Side-chain changes in a minibinder designed against a gingipain domain-containing protein

The target is a gingipain domain-containing protein from a groundwater metagenome, possibly a single domain of it.

Target sequence: MHGSEETKYWYGQKGGNYPVAFSPENLNDVNCSNAVIFSEACYGANIINKNISEAISLKFLERKAICVVASTKIAYGPSEPPSTDADLLGKLFFEEIINKESFGIALMKAKQNFVVESSKKGYLDSTEKKTLIEFVLYGDPDLTI

Starting binder sequence: MRLLFLQTVYRYDENGKLSKHLERFDSETKEVKYIPISELPPDSDKAVIERDEDGYALAIYSRYIPVSILRRD

This is the structural model for those sequences.
Amino acid sequence: MHGSEETKYWYGQKGGNYPVAFSPENLNDVNCSNAVIFSEACYGANIINKNISEAISLKFLERKAICVVASTKIAYGPSEPPSTDADLLGKLFFEEIINKESFGIALMKAKQNFVVESSKKGYLDSTEKKTLIEFVLYGDPDLTI
Amino acid sequence: MRLLFLQTVYRYDENGKLSKHLERFDSETKEVKYIPISELPPDSDKAVIERDEDGYALAIYSRYIPVSILRRD
């Protein structure tokens, strides 16, 4: 809903409409040097059949980001407290980054910890399982902050 | 190192009503700000891009797209 598999845009929501909220061109004059980015936009990591001008995740790298983690499909957020799904994964990811794990290991450990936290209720629901599969990393996974 | 971490939380407003807020944590200042989702630009077709005093991206968000950024140095 926040992005589209087939377009280059990330969409907001206004009533029954989905106006463009973010485009690759919005990054043309933005410096992302040394940035580690976690995006909760739907289809934010979808680069299939897209060049740099068409994939926001690749555009961040062109603007000198060193790591982009985003969802290849729908990104899920909490419908009620506590934080779940993408918000929780992002929190756990940055906790590992701050602890000086390499970016790849940080995502792997964030997903492991996500399972531990999310399954405290006795099971993983379908959105939690999808969150684990969908988030991917662009950049050099061996780098650290 | 500075992290701007964004997440969606539910909070009671000053009228006692539970509503969605963008929680914005800044690791440098240790400040947490809560912005009601309804107070983010309702007509904005563009996400907010926060930048530091040197022009580097700090965070990107709209009502429905939080992008958290940690910058090395």

Nothing here is measured in a laboratory: every structure and every effect on binding is a computed prediction.

The first step, Leu70Tyr in the binder, has a strongly unfavorable predicted effect on binding. Leu70 lies in the binder's last strand, where its backbone hydrogen-bonds to the target's Val36 and its side chain rests among Phe94, Ile97, Ile98 and Ile145. With tyrosine, no reliable complex emerges, perhaps because a rigid ring with a polar tip fits this hydrophobic site poorly. The starting design remains the template, the best design so far, on which each swap is made.

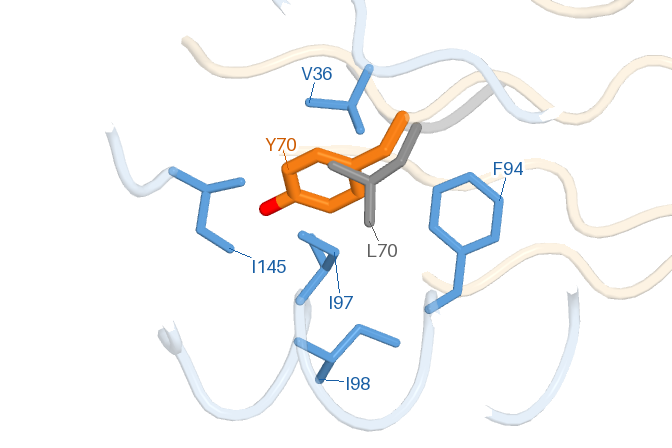
Leu70Tyr beside the target's Val36, Phe94, Ile97, Ile98 and Ile145, with the old side chain in gray, the new one in orange and target residues in blue. In every panel, a dashed line is a polar contact in that particular model; a bond that most other predictions lack is treated as absent in the text.

For Pro66Gly, the computed verdict is much worsened binding. Pro66, in the same strand, lies against the target's Glu40 and shares a backbone hydrogen bond with it. The glycine variant cannot be placed on the target with confidence. Glycine removes the side chain and frees the backbone, which plausibly loosens this pairing. Proline stays.

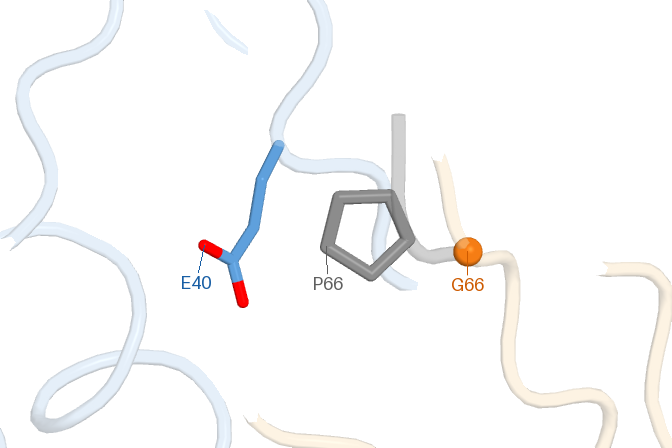
Pro66Gly next to the target's Glu40.

If Arg72Gln is made, binding is likely to be far poorer. Arg72, in the binder's tail, hydrogen-bonds to the target's Asn34 and to the backbone of Thr144, and touches Ile145. The shorter, uncharged glutamine holds no lasting contact. The binder also shifts, so that its Thr8 loses the target's Asp87 and its Tyr10 loses hydrogen bonding to Ser79 and contact with Pro81. Arginine appears to anchor this end of the interface and is kept.

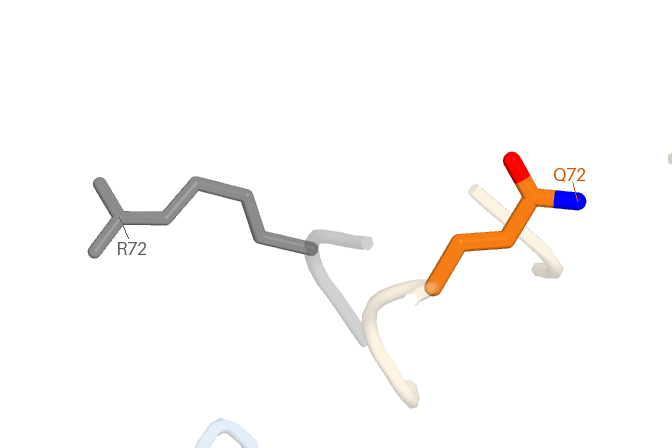
Arg72Gln, with the old binder laid onto the new pose and no target residue near enough to draw.

The next swap, Pro66Val, has a favorable predicted effect on binding. Valine keeps proline's backbone hydrogen bond and packing with the target's Glu40. Elsewhere, the binder's Ile65 gains contact with Phe22, while its Tyr10 loses a hydrogen bond to Ser79 and its Leu70 leaves Ile145. The local contacts do not explain the gain. A reasonable inference is that both residues restrain the backbone as glycine cannot, and that branched valine suits a strand better. This variant becomes the template.

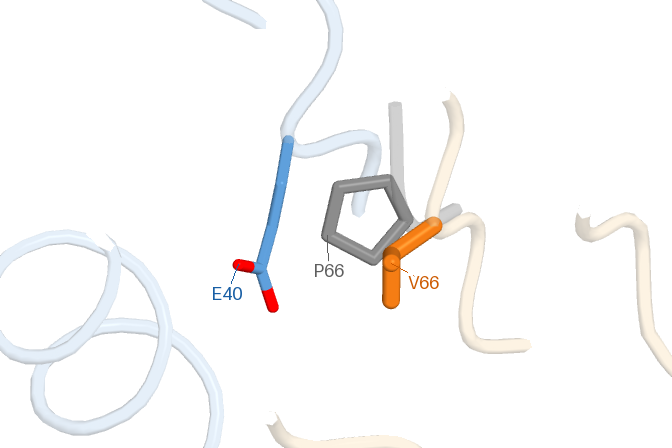
Pro66Val alongside the target's Glu40.

The modelled verdict on Leu70Lys is a large loss of binding. In the new template, Leu70 nestles against the target's Val36, Phe94 and Ile98, whereas lysine yields no dependable pose. Burying a charge among these nonpolar side chains is probably too costly, and the swap is dropped.

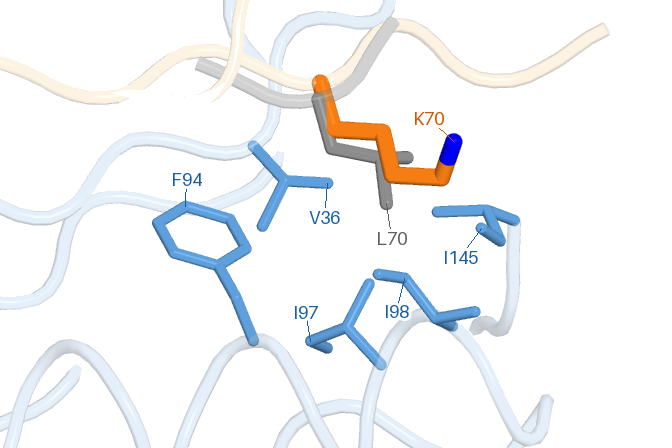
Leu70Lys among the target's Val36, Phe94, Ile97, Ile98 and Ile145.

If Leu70Phe is made, binding is expected to be far weaker. Phenylalanine preserves the backbone bond to the target's Val36 and contact with Val36 and Phe94, trading Ile98 for Ile97 and Ile145. The binder's Gln7 and Tyr10 gain hydrogen bonds and its Tyr64 reaches Lys14, but its Ile65 loses Phe22. The contacts alone do not account for so large a fall. Hydrophobicity seems insufficient here, and leucine's shape may matter as well. The template is unchanged.

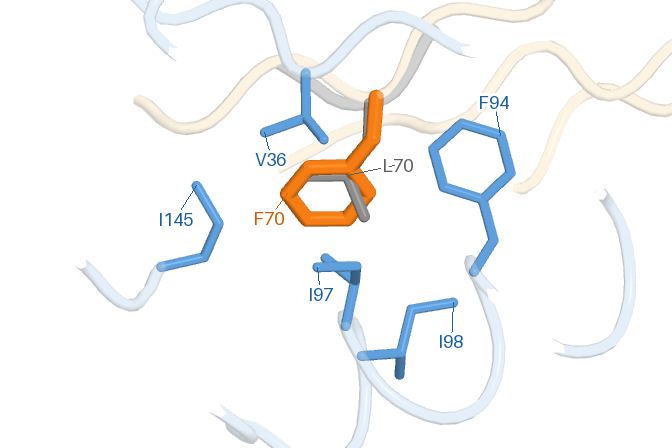
Leu70Phe with the target's Val36, Phe94, Ile97, Ile98 and Ile145.

Leu6Lys, in the binder's first strand, has a sharply unfavorable computed effect on binding. Leu6 only grazes the target's Glu40 and Asp87, and lysine forms no stable contact despite these nearby acids. The binder's Phe5 loses Gly90 and Lys91, and its Thr8 loses the hydrogen bond to Asp87, although Tyr64, Leu70 and Arg72 pick up contacts. Leucine may help position this strand against the target's helix, and it is retained.

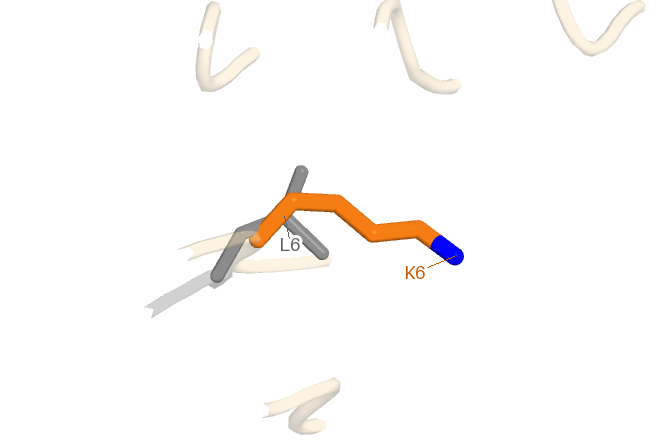
Leu6Lys, with no target residue close enough to be shown.

For Ala57Phe, the predicted verdict is that binding holds about steady. Ala57, in a binder loop, makes a backbone hydrogen bond with the target's Asn31. Phenylalanine gives this up and settles against Phe22, Leu27, Val30 and Phe60. Meanwhile the binder's Ile49, Tyr56 and Ile60 lose Val30, Ser33 and Phe60 respectively, and its Tyr10 and Arg72 gain contacts. The ring seems largely to take over surface that its neighbors already cover, and the template keeps alanine.

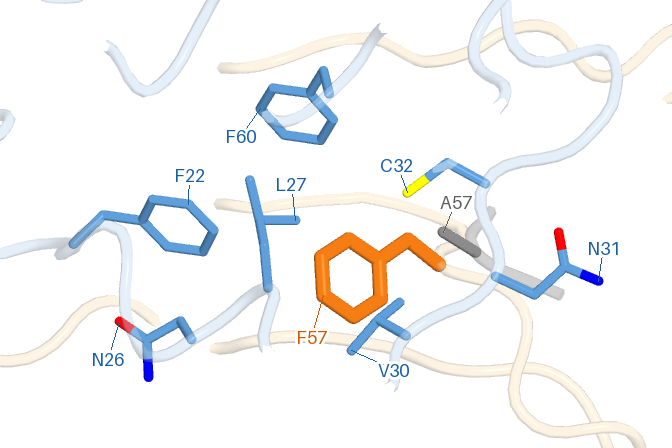
Ala57Phe near the target's Phe22, Leu27, Val30, Asn31 and Phe60.

With Ser68Asn, binding is likely to be much poorer. Like serine, asparagine pairs its backbone with the target's Phe38 and touches Phe94, and the binder's Leu70 and Arg72 even add contacts. These interactions do not explain the result. Possibly the larger polar group is awkward to bury in the middle of the paired strand. Serine remains.

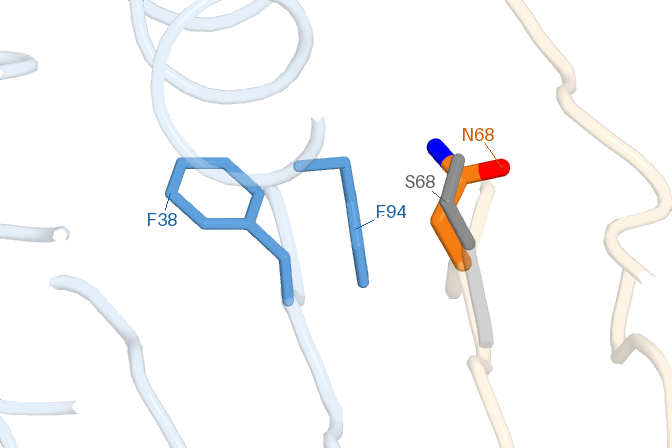
Ser68Asn beside the target's Phe38 and Phe94.

In the following step, Tyr64Gly has a strongly adverse predicted effect on binding. Tyr64, in the loop before the binder's last strand, leans on the target's Gly12 and Gln13 and hydrogen-bonds to the Gln13 backbone. Glycine merely brushes Tyr11 and Gly12, although the binder's Gln7 gains a hydrogen bond to Ser83. Lost packing, a looser loop or both could be responsible. The swap is not carried forward.

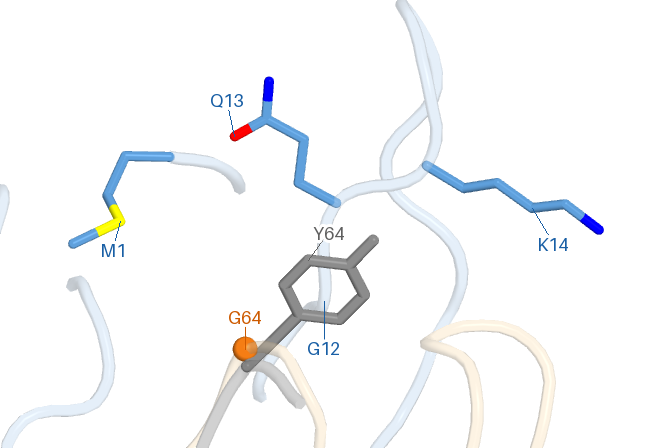
Tyr64Gly near the target's Gly12, Gln13 and Lys14.

The computed verdict on Leu70Arg is greatly worsened binding. Leucine's fit against the target's Val36, Phe94 and Ile98 gives way to a complex that cannot be modelled reliably. As with lysine, a long, charged side chain appears incompatible with this oily site, so leucine stays.

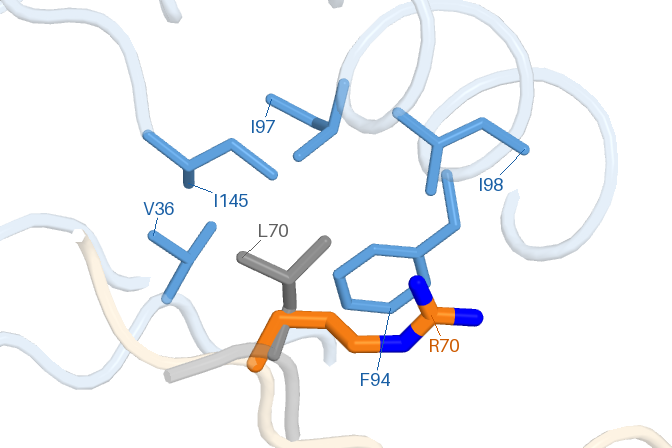
Leu70Arg amid the target's Val36, Phe94, Ile97, Ile98 and Ile145.

If Val67Leu is made, binding is expected to be far poorer. Val67, in the binder's paired strand, sits against the target's Ser39, and with leucine no convincing pose is found. The change is chemically modest, but leucine reaches farther and lacks valine's branch next to the backbone, so it may crowd the site or favor the strand less. The template keeps valine.

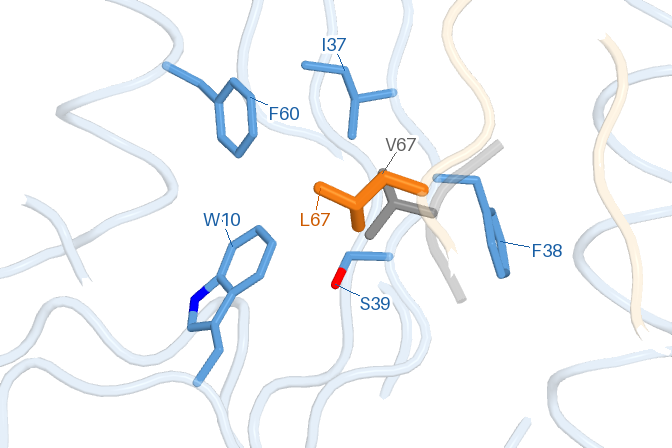
Val67Leu with the target's Trp10, Ile37, Phe38, Ser39 and Phe60.

Tyr64Lys has a roughly neutral predicted effect on binding. Lysine abandons tyrosine's contacts with the target's Gly12 and Gln13 and rests against Glu80, whose negative charge may suit it. Taken with the glycine result, this suggests that the position benefits from a substantial side chain but does not require an aromatic one. With no clear gain, tyrosine is retained.

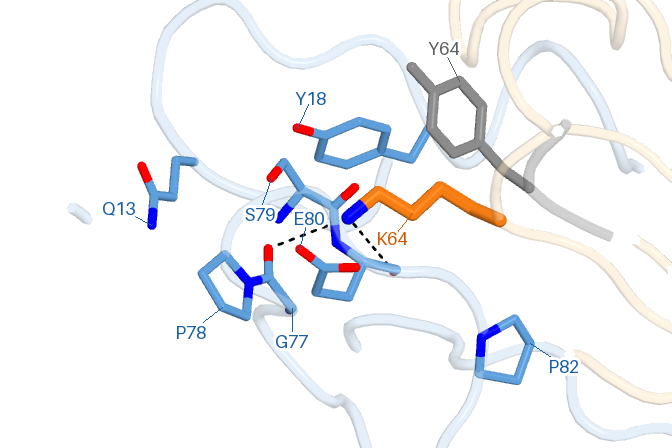
Tyr64Lys near the target's Gln13, Tyr18, Ser79, Glu80 and Pro82.

For Tyr56Ile, the modelled verdict is much worsened binding. Tyr56, in a binder loop, covers the target's Asn31 and Ser33, while isoleucine touches Asn31 and Cys32. The binder's Arg71 also loses a hydrogen bond to the Ser33 backbone, though its Tyr10 regains one to Ser79. A broad ring with a hydroxyl may suit this polar loop better than a compact aliphatic group. The swap is set aside.

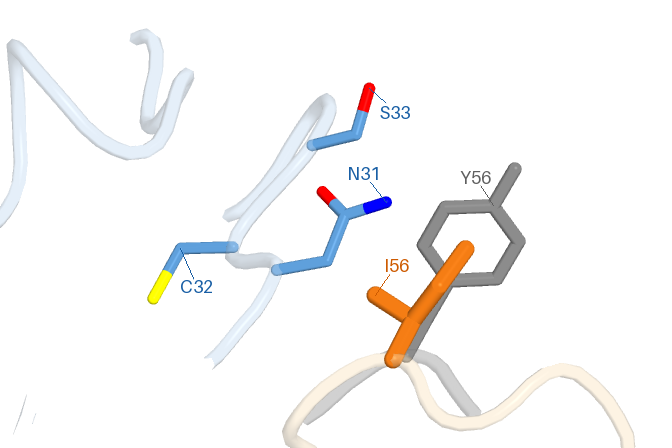
Tyr56Ile against the target's Asn31, Cys32 and Ser33.

Should Ser68Asp be made, binding is likely to be far weaker. Serine pairs with the target's Phe38 and touches Phe94, but aspartate leaves no trustworthy pose. Since asparagine also fares badly, size may be the shared problem, with a negative charge near these rings and the target's Glu40 perhaps adding to it. Serine is again kept.

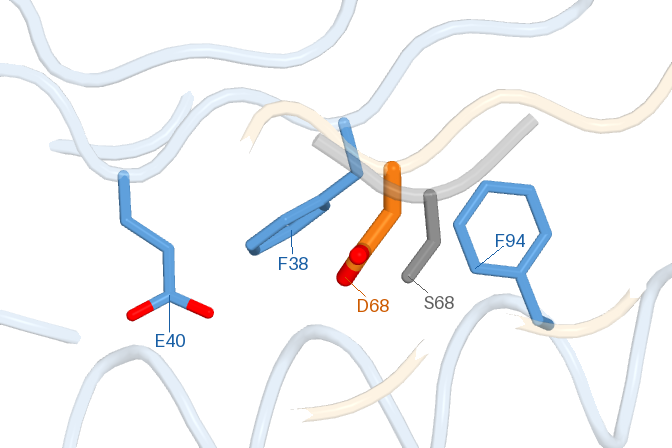
Ser68Asp beside the target's Phe38, Glu40 and Phe94.

Ala47Pro has a favorable computed effect on binding. In the template, this binder loop alanine has no persistent contact with the target, whereas proline lies against Phe22. The binder's Tyr64 also gains a backbone hydrogen bond with Cys42, its Val66 reaches Pro82 and its Leu70 recovers Ile145. Proline packs well on aromatic rings and stiffens loops, and either property could help to seat the binder. The swap is carried forward.

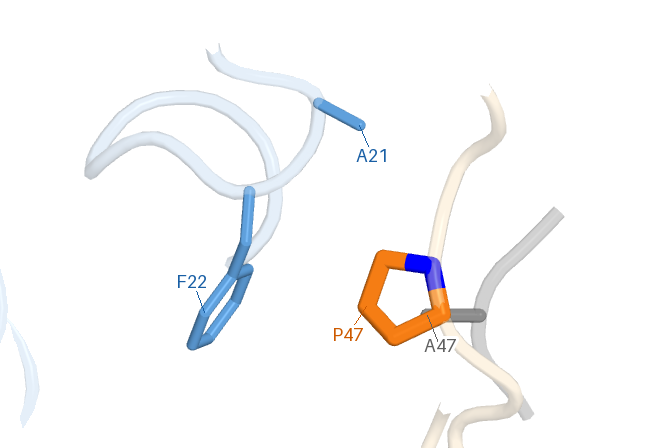
Ala47Pro next to the target's Ala21 and Phe22.

The best design overall therefore combines Pro66Val and Ala47Pro. It has a confidently modelled interface and is predicted to bind far better than the starting design.

Final binder sequence: MRLLFLQTVYRYDENGKLSKHLERFDSETKEVKYIPISELPPDSDKPVIERDEDGYALAIYSRYIVVSILRRD

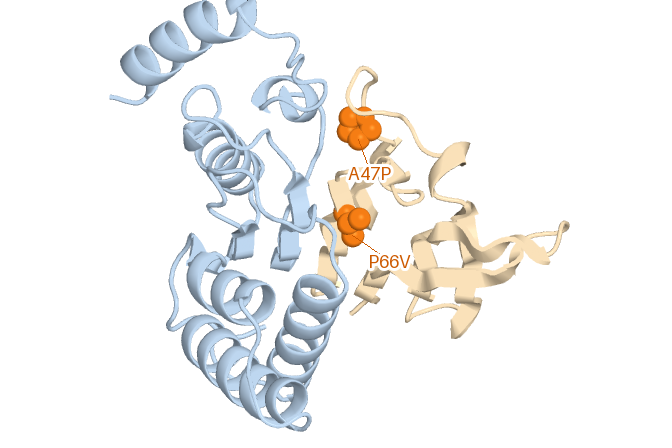
The whole final complex, with the target in pale blue, the binder in pale orange and the side chains that differ from the start as orange spheres.

For this target, the predictions favor a binder that extends its sheet, with the backbones of binder residues 66, 68, 70 and 72 pairing with the target's Glu40, Phe38, Val36 and Asn34. Among the side chains tried along this stretch, they prefer strand-forming valine at 66 and 67, a small serine at 68, leucine at 70 against the target's Phe94, Ile98 and Ile145, and arginine at 72 to reach Asn34 and Thr144.

On the flanks, the favored design covers the target's Phe22 with Pro47, Ile60 and Ile65, lays Tyr56 over Asn31 and Ser33, and sets Phe5 against Phe94, with Leu6 apparently supporting that strand. Binder position 57 tolerates alanine or phenylalanine, and position 64 tyrosine or lysine. The predictions argue against glycine at 64 or 66, larger side chains at 67 or 68, aromatic or positively charged ones at 70, lysine at 6, isoleucine at 56 and glutamine at 72.